Shaping a minibinder for a ChsH2 OB-fold protein

The target is a ChsH2 C-terminal OB-fold domain-containing protein from Bacillales, possibly just one domain of it. The site is a surface of beta strands and nearby loops that mixes nonpolar, polar and charged side chains.

Target sequence: MAMVQVYECTQCEKKFAQQKWICPKCKNTEFHIKEVSGEGKVFSFTTIHVSSQEFSHLTPYSVALVDLQDGVRLTGRIMEKVEINDKVKCISNEDNTFVFEKISGIAGN

Starting minibinder, 77 residues: SEERRFSMNEFLEYLAEHLEKFKGKSPKEIREIIEKLFEEFVEQNGLEGVSEEERDERIDEGEEVIIFILKVFFKNS

Folding the sequences together gives this model.
Amino acid sequence: MAMVQVYECTQCEKKFAQQKWICPKCKNTEFHIKEVSGEGKVFSFTTIHVSSQEFSHLTPYSVALVDLQDGVRLTGRIMEKVEINDKVKCISNEDNTFVFEKISGIAGN
Amino acid sequence: SEERRFSMNEFLEYLAEHLEKFKGKSPKEIREIIEKLFEEFVEQNGLEGVSEEERDERIDEGEEVIIFILKVFFKNS
């Protein structure tokens, strides 16, 4: 049950994953906090290969931009191989980072 | 048979290739570096038709990804 808090500009209704002091679109300074579904689709990703001993347990490490159904784009970690347009769900905000996993609702006929 | 389009995956890969440039930099410096890398990426791939609004969004997204990566690798260091 992953819900995501987003910040919605009270004037233009653009949504942001991060708190803003001034809306970059319309310069408004007031925002609503809104909870939205954490389900979305992979927009883009990159895989980081780290050679240091300190972080070797984190590799391969995929970072993705995920489009949520409400039109906000989040950055998060994915622990499995993904492709663009894969459907994913936010499963936690561990260590102040979003974590996503694939949704297998159509797979495997 | 689609024309060449801006690819966020390719842009993110380009940024990740330059990860060393971001170490020890302030948020302002990080954004400035990403802006320069974006312009280089666009020129190298013939994408000069990107609107200013789309440019700003791609740069914002790239900055967020870079900060996310730096947080993972420099947290508690």

The binder meets the site with helices 1 and 3. Every structure and binding effect described here is computed, not measured. Mutations are always in the binder, and target residues are marked as such. Each trial is compared with the baseline, the best design so far.

Trial 1 is M8I+F68I. M8, in helix 1, rests on target F43, S44 and L65, while F68, in helix 3, lies against target Y61, V63, T75, G76, R77 and T97. How is predicted binding affected?

Prediction: Negatively. The variant cannot be placed reliably on the target. Isoleucine may lack the reach of methionine or the flat face of phenylalanine, but the two effects cannot be separated.

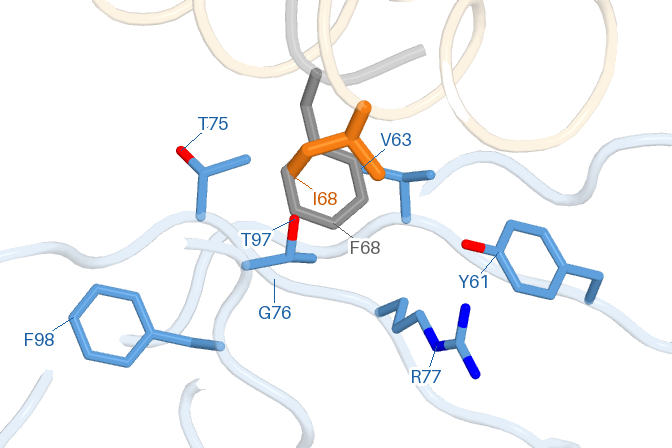
F68I beside target Y61, V63, R77 and T97, with the old side chain gray, the new one orange and target residues blue. Throughout, dashed lines are the polar contacts of just the one model drawn; a bond that most other predictions lack is treated as absent in the text.

Trial 2 is V72L+F73E, in helix 3. V72 touches target Y61, and F73 touches target I48, V50 and F55. Is the variant expected to keep, gain or lose binding?

Prediction: Likely to gain binding, and both mutations enter the baseline. L72 reaches target F55 as well as Y61, E73 retains target V50, and binder L12 picks up target S44. The longer leucine may take over some of the lost ring's packing, though either mutation could be responsible.

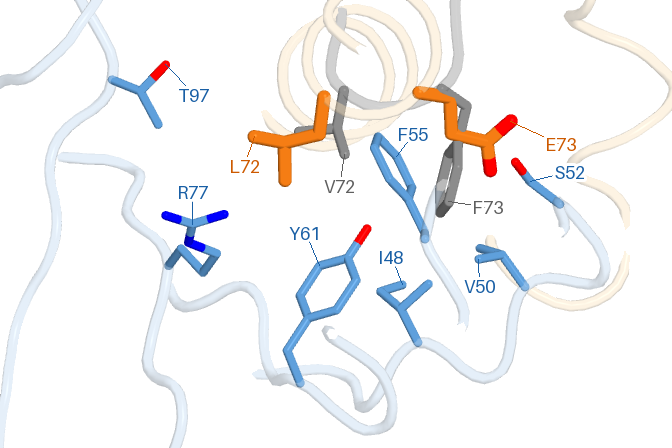
V72L+F73E with target I48, V50, F55 and Y61.

Trial 3 is K71E. K71, in helix 3, grazes target N96 and T97. Does reversing its charge raise predicted binding?

Prediction: It doesn't; binding is about flat, and the baseline stands. E71 has no lasting contact with the target, and the lysine's light contacts seem to count for little.

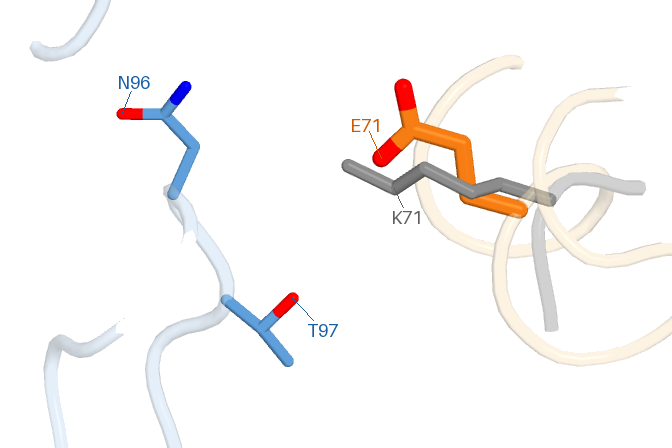
K71E near target N96 and T97.

Trial 4 is M8N+F68Q. M8 sits on target F43, S44 and L65, and F68 on target V63, T75, G76, R77 and T97. What happens to modelled binding?

Prediction: It falls. N8 keeps target F43 and hydrogen-bonds to target S44, while Q68 holds only target T97. Binder E61 and V65 also lose packing. Polar amides probably cover these surfaces less well, at one position or both.

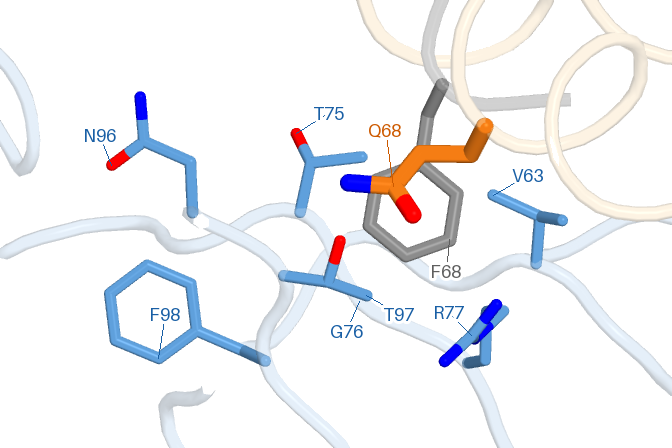
F68Q among target V63, T75, G76, R77 and T97.

Trial 5 is E64L+V65L, in helix 3. E64 leans on target T75, and binder V65 on target L65. Should we expect binding to be kept, gained or lost?

Prediction: Lost, by a wide margin. No dependable bound arrangement emerges, so contacts cannot explain the result. Removing the charge at 64 and adding bulk at 65 are both possible causes.

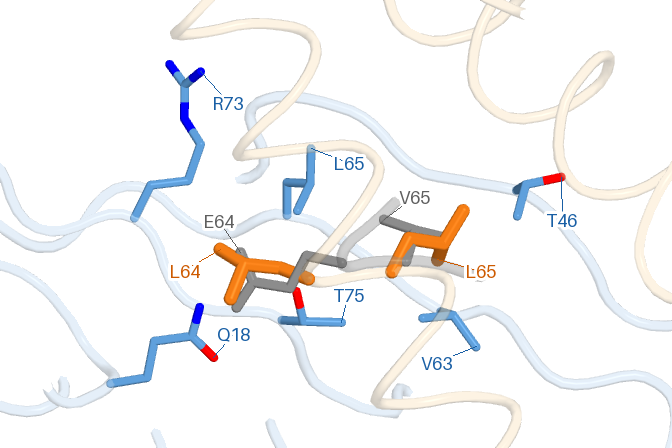
E64L+V65L facing target V63, L65, R73 and T75.

Trial 6 is L12F+N76F. L12, in helix 1, lies along target S44, F45 and T46, while N76, in the tail, has no stable partner. Does the pair raise computed binding?

Prediction: It doesn't; it lowers it sharply. F12 meets target T46 and L65, and F76 finds target F55, but binder M8 loses target L65 and binder N9 loses its packing on target S44 and I84. A ring at 12 may push helix 1 out of place, although its effect is not isolated.

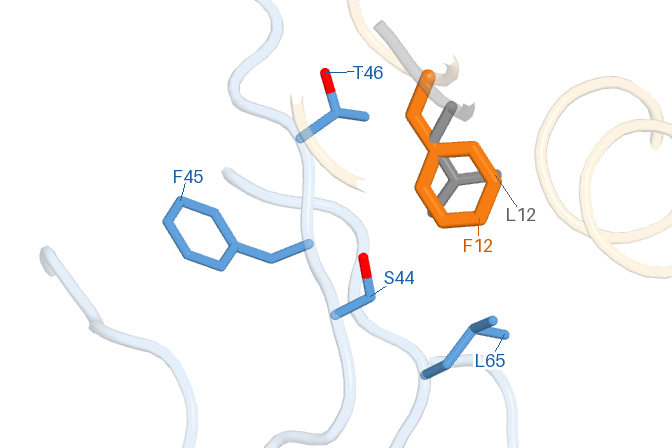
L12F against target S44, F45, T46 and L65.

Trial 7 is I69V+K71M, in helix 3. I69 rests on target I48 and V63, and K71 brushes target N96 and T97. How does predicted binding respond?

Prediction: Negatively. V69 keeps the same partners, M71 skims target D95 and T97, and binder E61 loses its packing against target R73. Valine, one carbon smaller, may fill the space less snugly, but K71M could contribute.

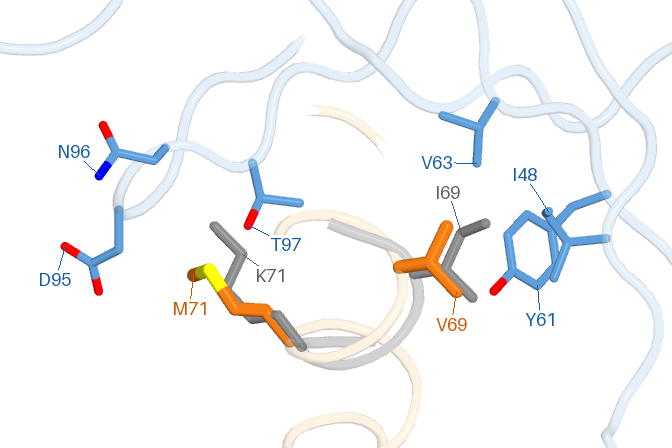
I69V+K71M with target I48, V63, D95, N96 and T97.

Trial 8 is E73L. E73 touches target V50. Is this variant expected to keep, gain or lose binding?

Prediction: Likely to lose binding. L73 settles against target F55 instead, and binder L12 loses target S44. Despite its nonpolar neighbours, this position may suit a long side chain whose polar tip can stay in water.

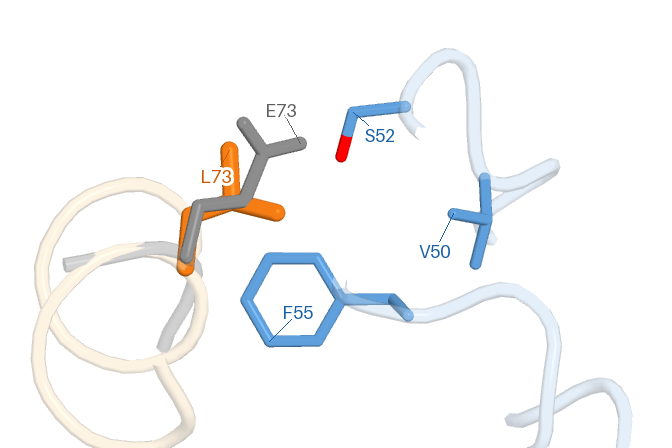
E73L near target V50, S52 and F55.

Trial 9 is V65M. Binder V65 sits against target L65. Does methionine raise predicted binding?

Prediction: No, it lowers it greatly. M65 reaches target T46, V63 and T75, while binder L12 loses target S44 and F45 and binder E61 loses target L65. The longer side chain seems to gain its contacts by unseating other parts of both helices.

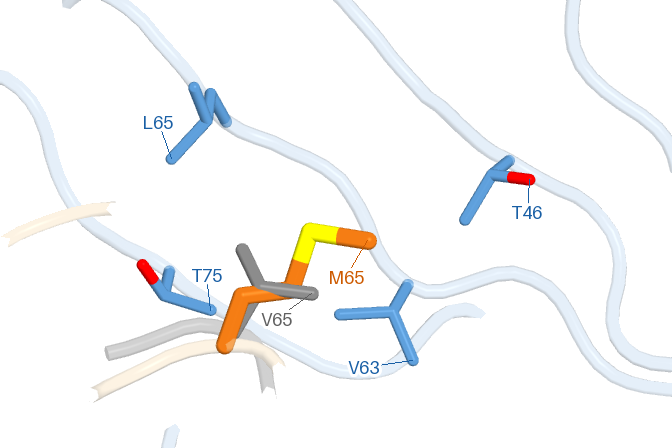
V65M among target T46, V63, L65 and T75.

Trial 10 is E64L+E73V. E64 contacts target T75, and E73 contacts target V50. How is computed binding affected?

Prediction: Very negatively. The binder's placement is too uncertain for contacts to be read. Both mutations swap glutamate for a nonpolar side chain, which suggests that at least one of these carboxylates matters.

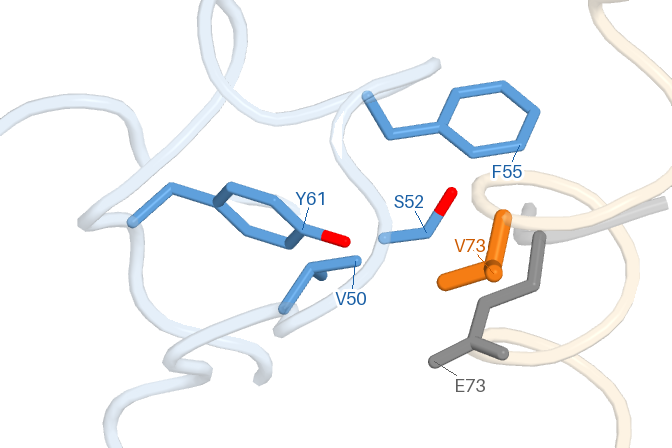
E73V beside target V50, S52, F55 and Y61.

Trial 11 is E61D. E61, in helix 3, lies against target L65 and R73 and forms a salt bridge with that arginine. Is binding expected to hold, rise or fall?

Prediction: Likely to rise, and E61D joins the baseline. D61 keeps the salt bridge and the contact with target L65, without packing along the arginine. Aspartate is shorter and has less flexibility to give up, so it may make the same charge pair at lower cost.

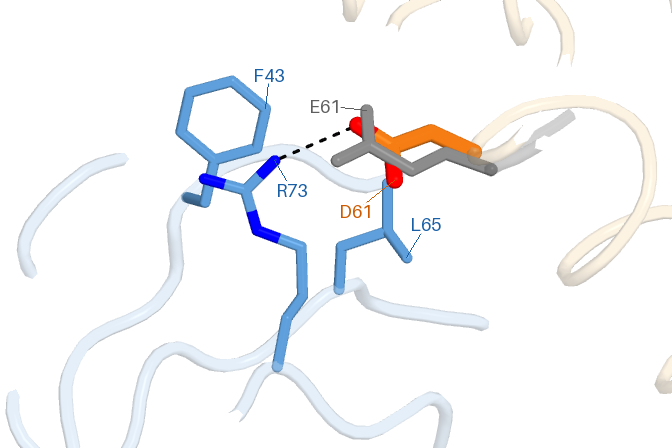
E61D with target F43, L65 and R73.

Trial 12 is E57I+F68Y, in helix 3. E57 only just reaches target R73, while F68 covers target V63, T75, G76, R77 and T97. Does the pair raise modelled binding?

Prediction: It doesn't; binding drops steeply, and there is no trustworthy model of the complex. Tyrosine's hydroxyl may fit poorly here, or losing a negative charge near target R73 may be costly.

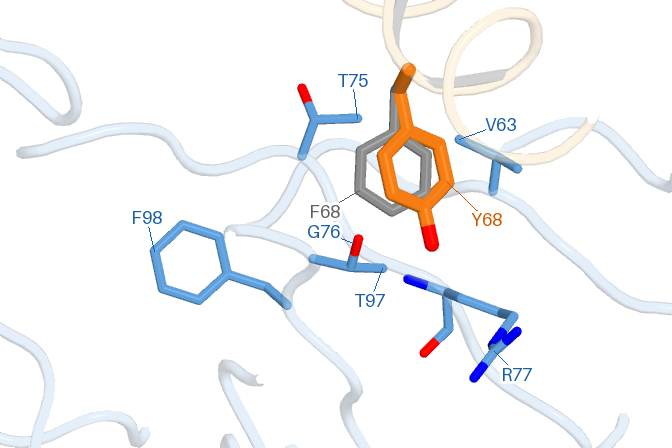
F68Y, with the variant laid onto the earlier design's pose, among target V63, T75, G76, R77 and T97.

Trial 13 is E73W+K75V. In this baseline E73 touches target S51 and hydrogen-bonds to target Y61, and K75, in the tail, forms a salt bridge with target D95. What is the effect on predicted binding?

Prediction: Negative. W73 rests on target S52, and V75 makes no regular contact. The hydrogen bond and the salt bridge are both gone, and either loss could account for the decline.

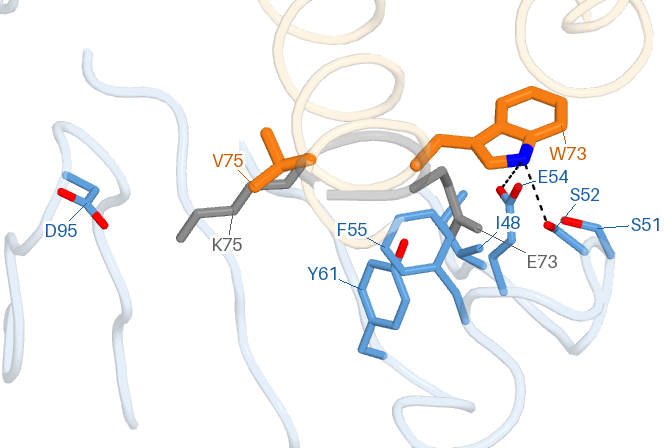
E73W+K75V with target S51, S52, Y61 and D95.

Trial 14 is V42L+N76Q. Neither V42, in helix 2, nor N76, in the tail, stays in contact with the target. Is the variant expected to keep, gain or lose binding?

Prediction: Likely to gain binding, so both mutations are carried forward. L42 remains off the interface, Q76 grazes target E54, and binder V65 loses a contact with target V63. These contacts do not explain the gain.

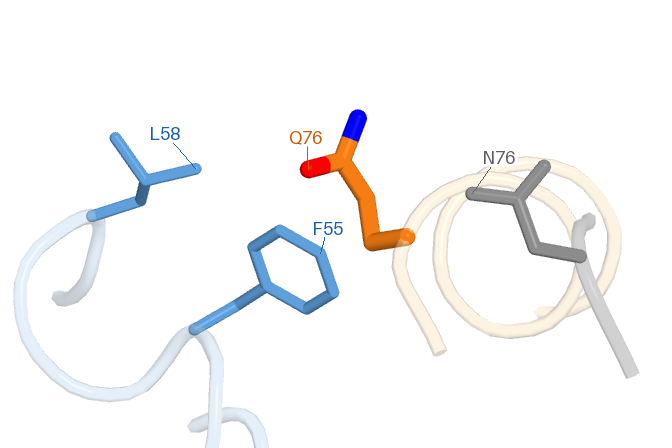
N76Q near target F55 and L58, with the old binder laid onto the new pose.

Trial 15 is L12T+K71S. L12 covers target S44, F45 and T46, and K71 now hydrogen-bonds to the backbone of target D95. Do these mutations raise predicted binding?

Prediction: They don't; they lower it greatly. T12 hydrogen-bonds to target T46 but gives up leucine's packing, and S71 finds no steady partner. The new bond apparently cannot make up for what the two shorter side chains lose.

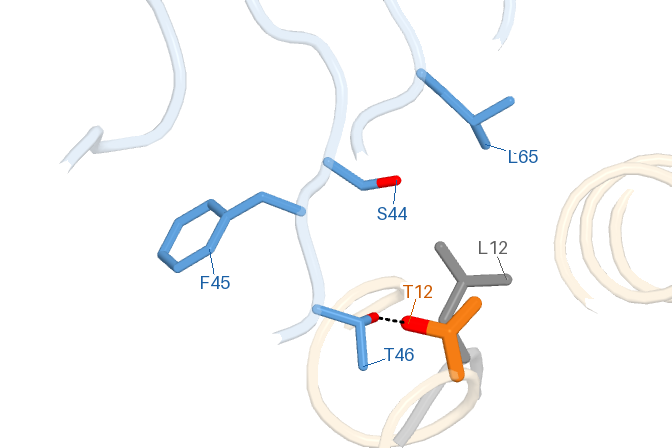
L12T beside target S44, F45, T46 and L65.

Trial 16 is L47I. L47 sits in a binder loop with no persistent target contact. How is modelled binding affected?

Prediction: It isn't, really, and the baseline keeps L47. I47 also stays off the interface, where an exchange of similar side chains probably matters little.

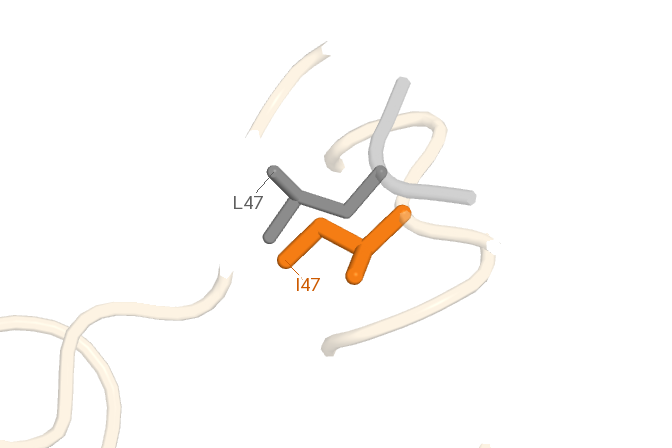
L47I, with no target residue close enough to be drawn.

Trial 17 is V65A+E73D. Binder V65 presses on target L65, and E73 lightly touches target V50 and S51. Should we expect binding to be kept, gained or lost?

Prediction: Lost, and heavily. A65 only skims target V63 and T75, and D73 brushes target F55. Alanine may leave a gap where valine fits, though shortening the acid at 73 could share the blame.

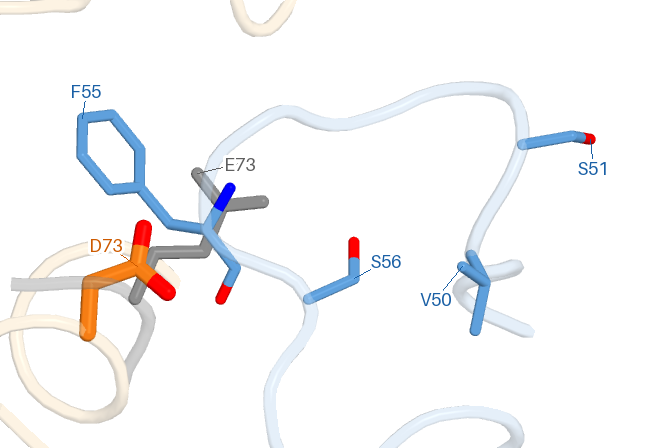
E73D near target V50, S51, F55 and S56.

Trial 18 is A16V+I67M. A16, in helix 1, just reaches target T46, while I67, in helix 3, has no steady target partner. Does the pair raise computed binding?

Prediction: It does, and both mutations enter the baseline. V16 rests on target I48, and M67 stays off the interface. Binder V65 regains target V63, while binder L12 loses target S44. Valine plausibly extends the nonpolar face of helix 1, but neither mutation is tested alone.

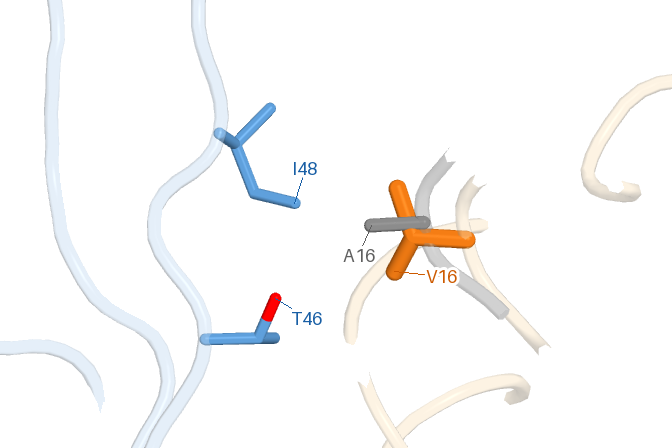
A16V with target T46 and I48.

Trial 19 is E64I. E64 makes only glancing contact with target Q18 and T75. How is predicted binding affected?

Prediction: Very negatively. I64 still grazes target T75, and binder V65 loses target V63, changes too small to explain so large a drop. Both variants containing E64L also fare very poorly, so glutamate may be needed for its charge or its compatibility with water.

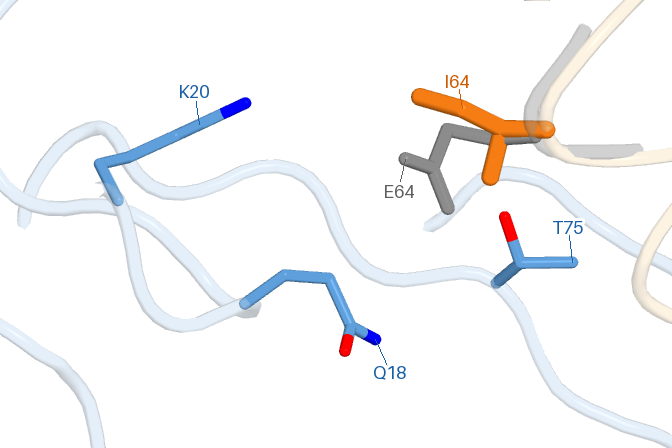
E64I near target Q18, K20 and T75.

The best design overall is the baseline from trial 18, which carries A16V+V42L+E61D+I67M+V72L+F73E+N76Q. It is predicted to bind far better than the starting design, and its interface is modelled with confidence.

Final sequence: SEERRFSMNEFLEYLVEHLEKFKGKSPKEIREIIEKLFEEFLEQNGLEGVSEEERDERIDDGEEVIMFILKLEFKQS

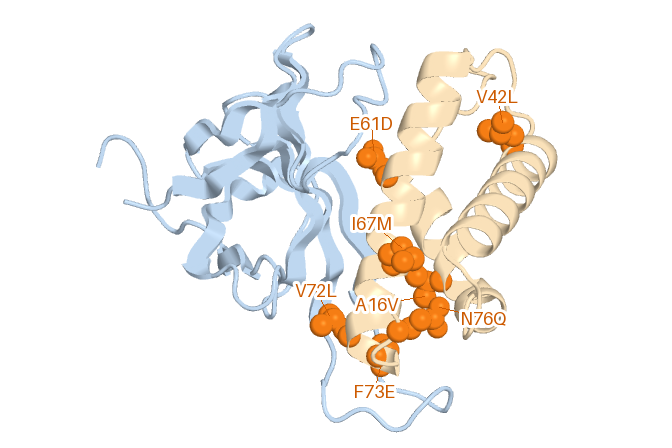
The whole final complex, with the target pale blue, the binder pale orange and side chains that differ from the start as orange spheres.

Against this target, the predictions favor two helices laying closely fitted nonpolar side chains across the strands. On helix 1, M8 covers target F43, S44 and L65, L12 covers target F45 and T46, and V16 meets target I48, while N9 hydrogen-bonds to the backbone of target F45. On helix 3, they favor a compact valine at 65 against target V63 and L65, and phenylalanine at 68 over target V63, T75, G76, R77 and T97. Isoleucine at 69 on target I48 and V63 and leucine at 72 on target Y61 complete that face.

Around this core, the predictions favor acidic side chains: aspartate at 61 paired with target R73, glutamate at 64 despite its sparse contacts, and glutamate at 73, hydrogen-bonded to target Y61. Binder K71 also reaches the backbone of target D95, although an earlier baseline tolerates glutamate there.

The clearest things to avoid, each predicted from a single mutation, are methionine at 65, isoleucine at 64 and leucine at 73. Paired mutations add less certain warnings against replacing binder M8, L12 or F68, or shrinking binder V65 or I69. Throughout, the predictions favor a new contact only when it leaves the rest of the interface largely in place.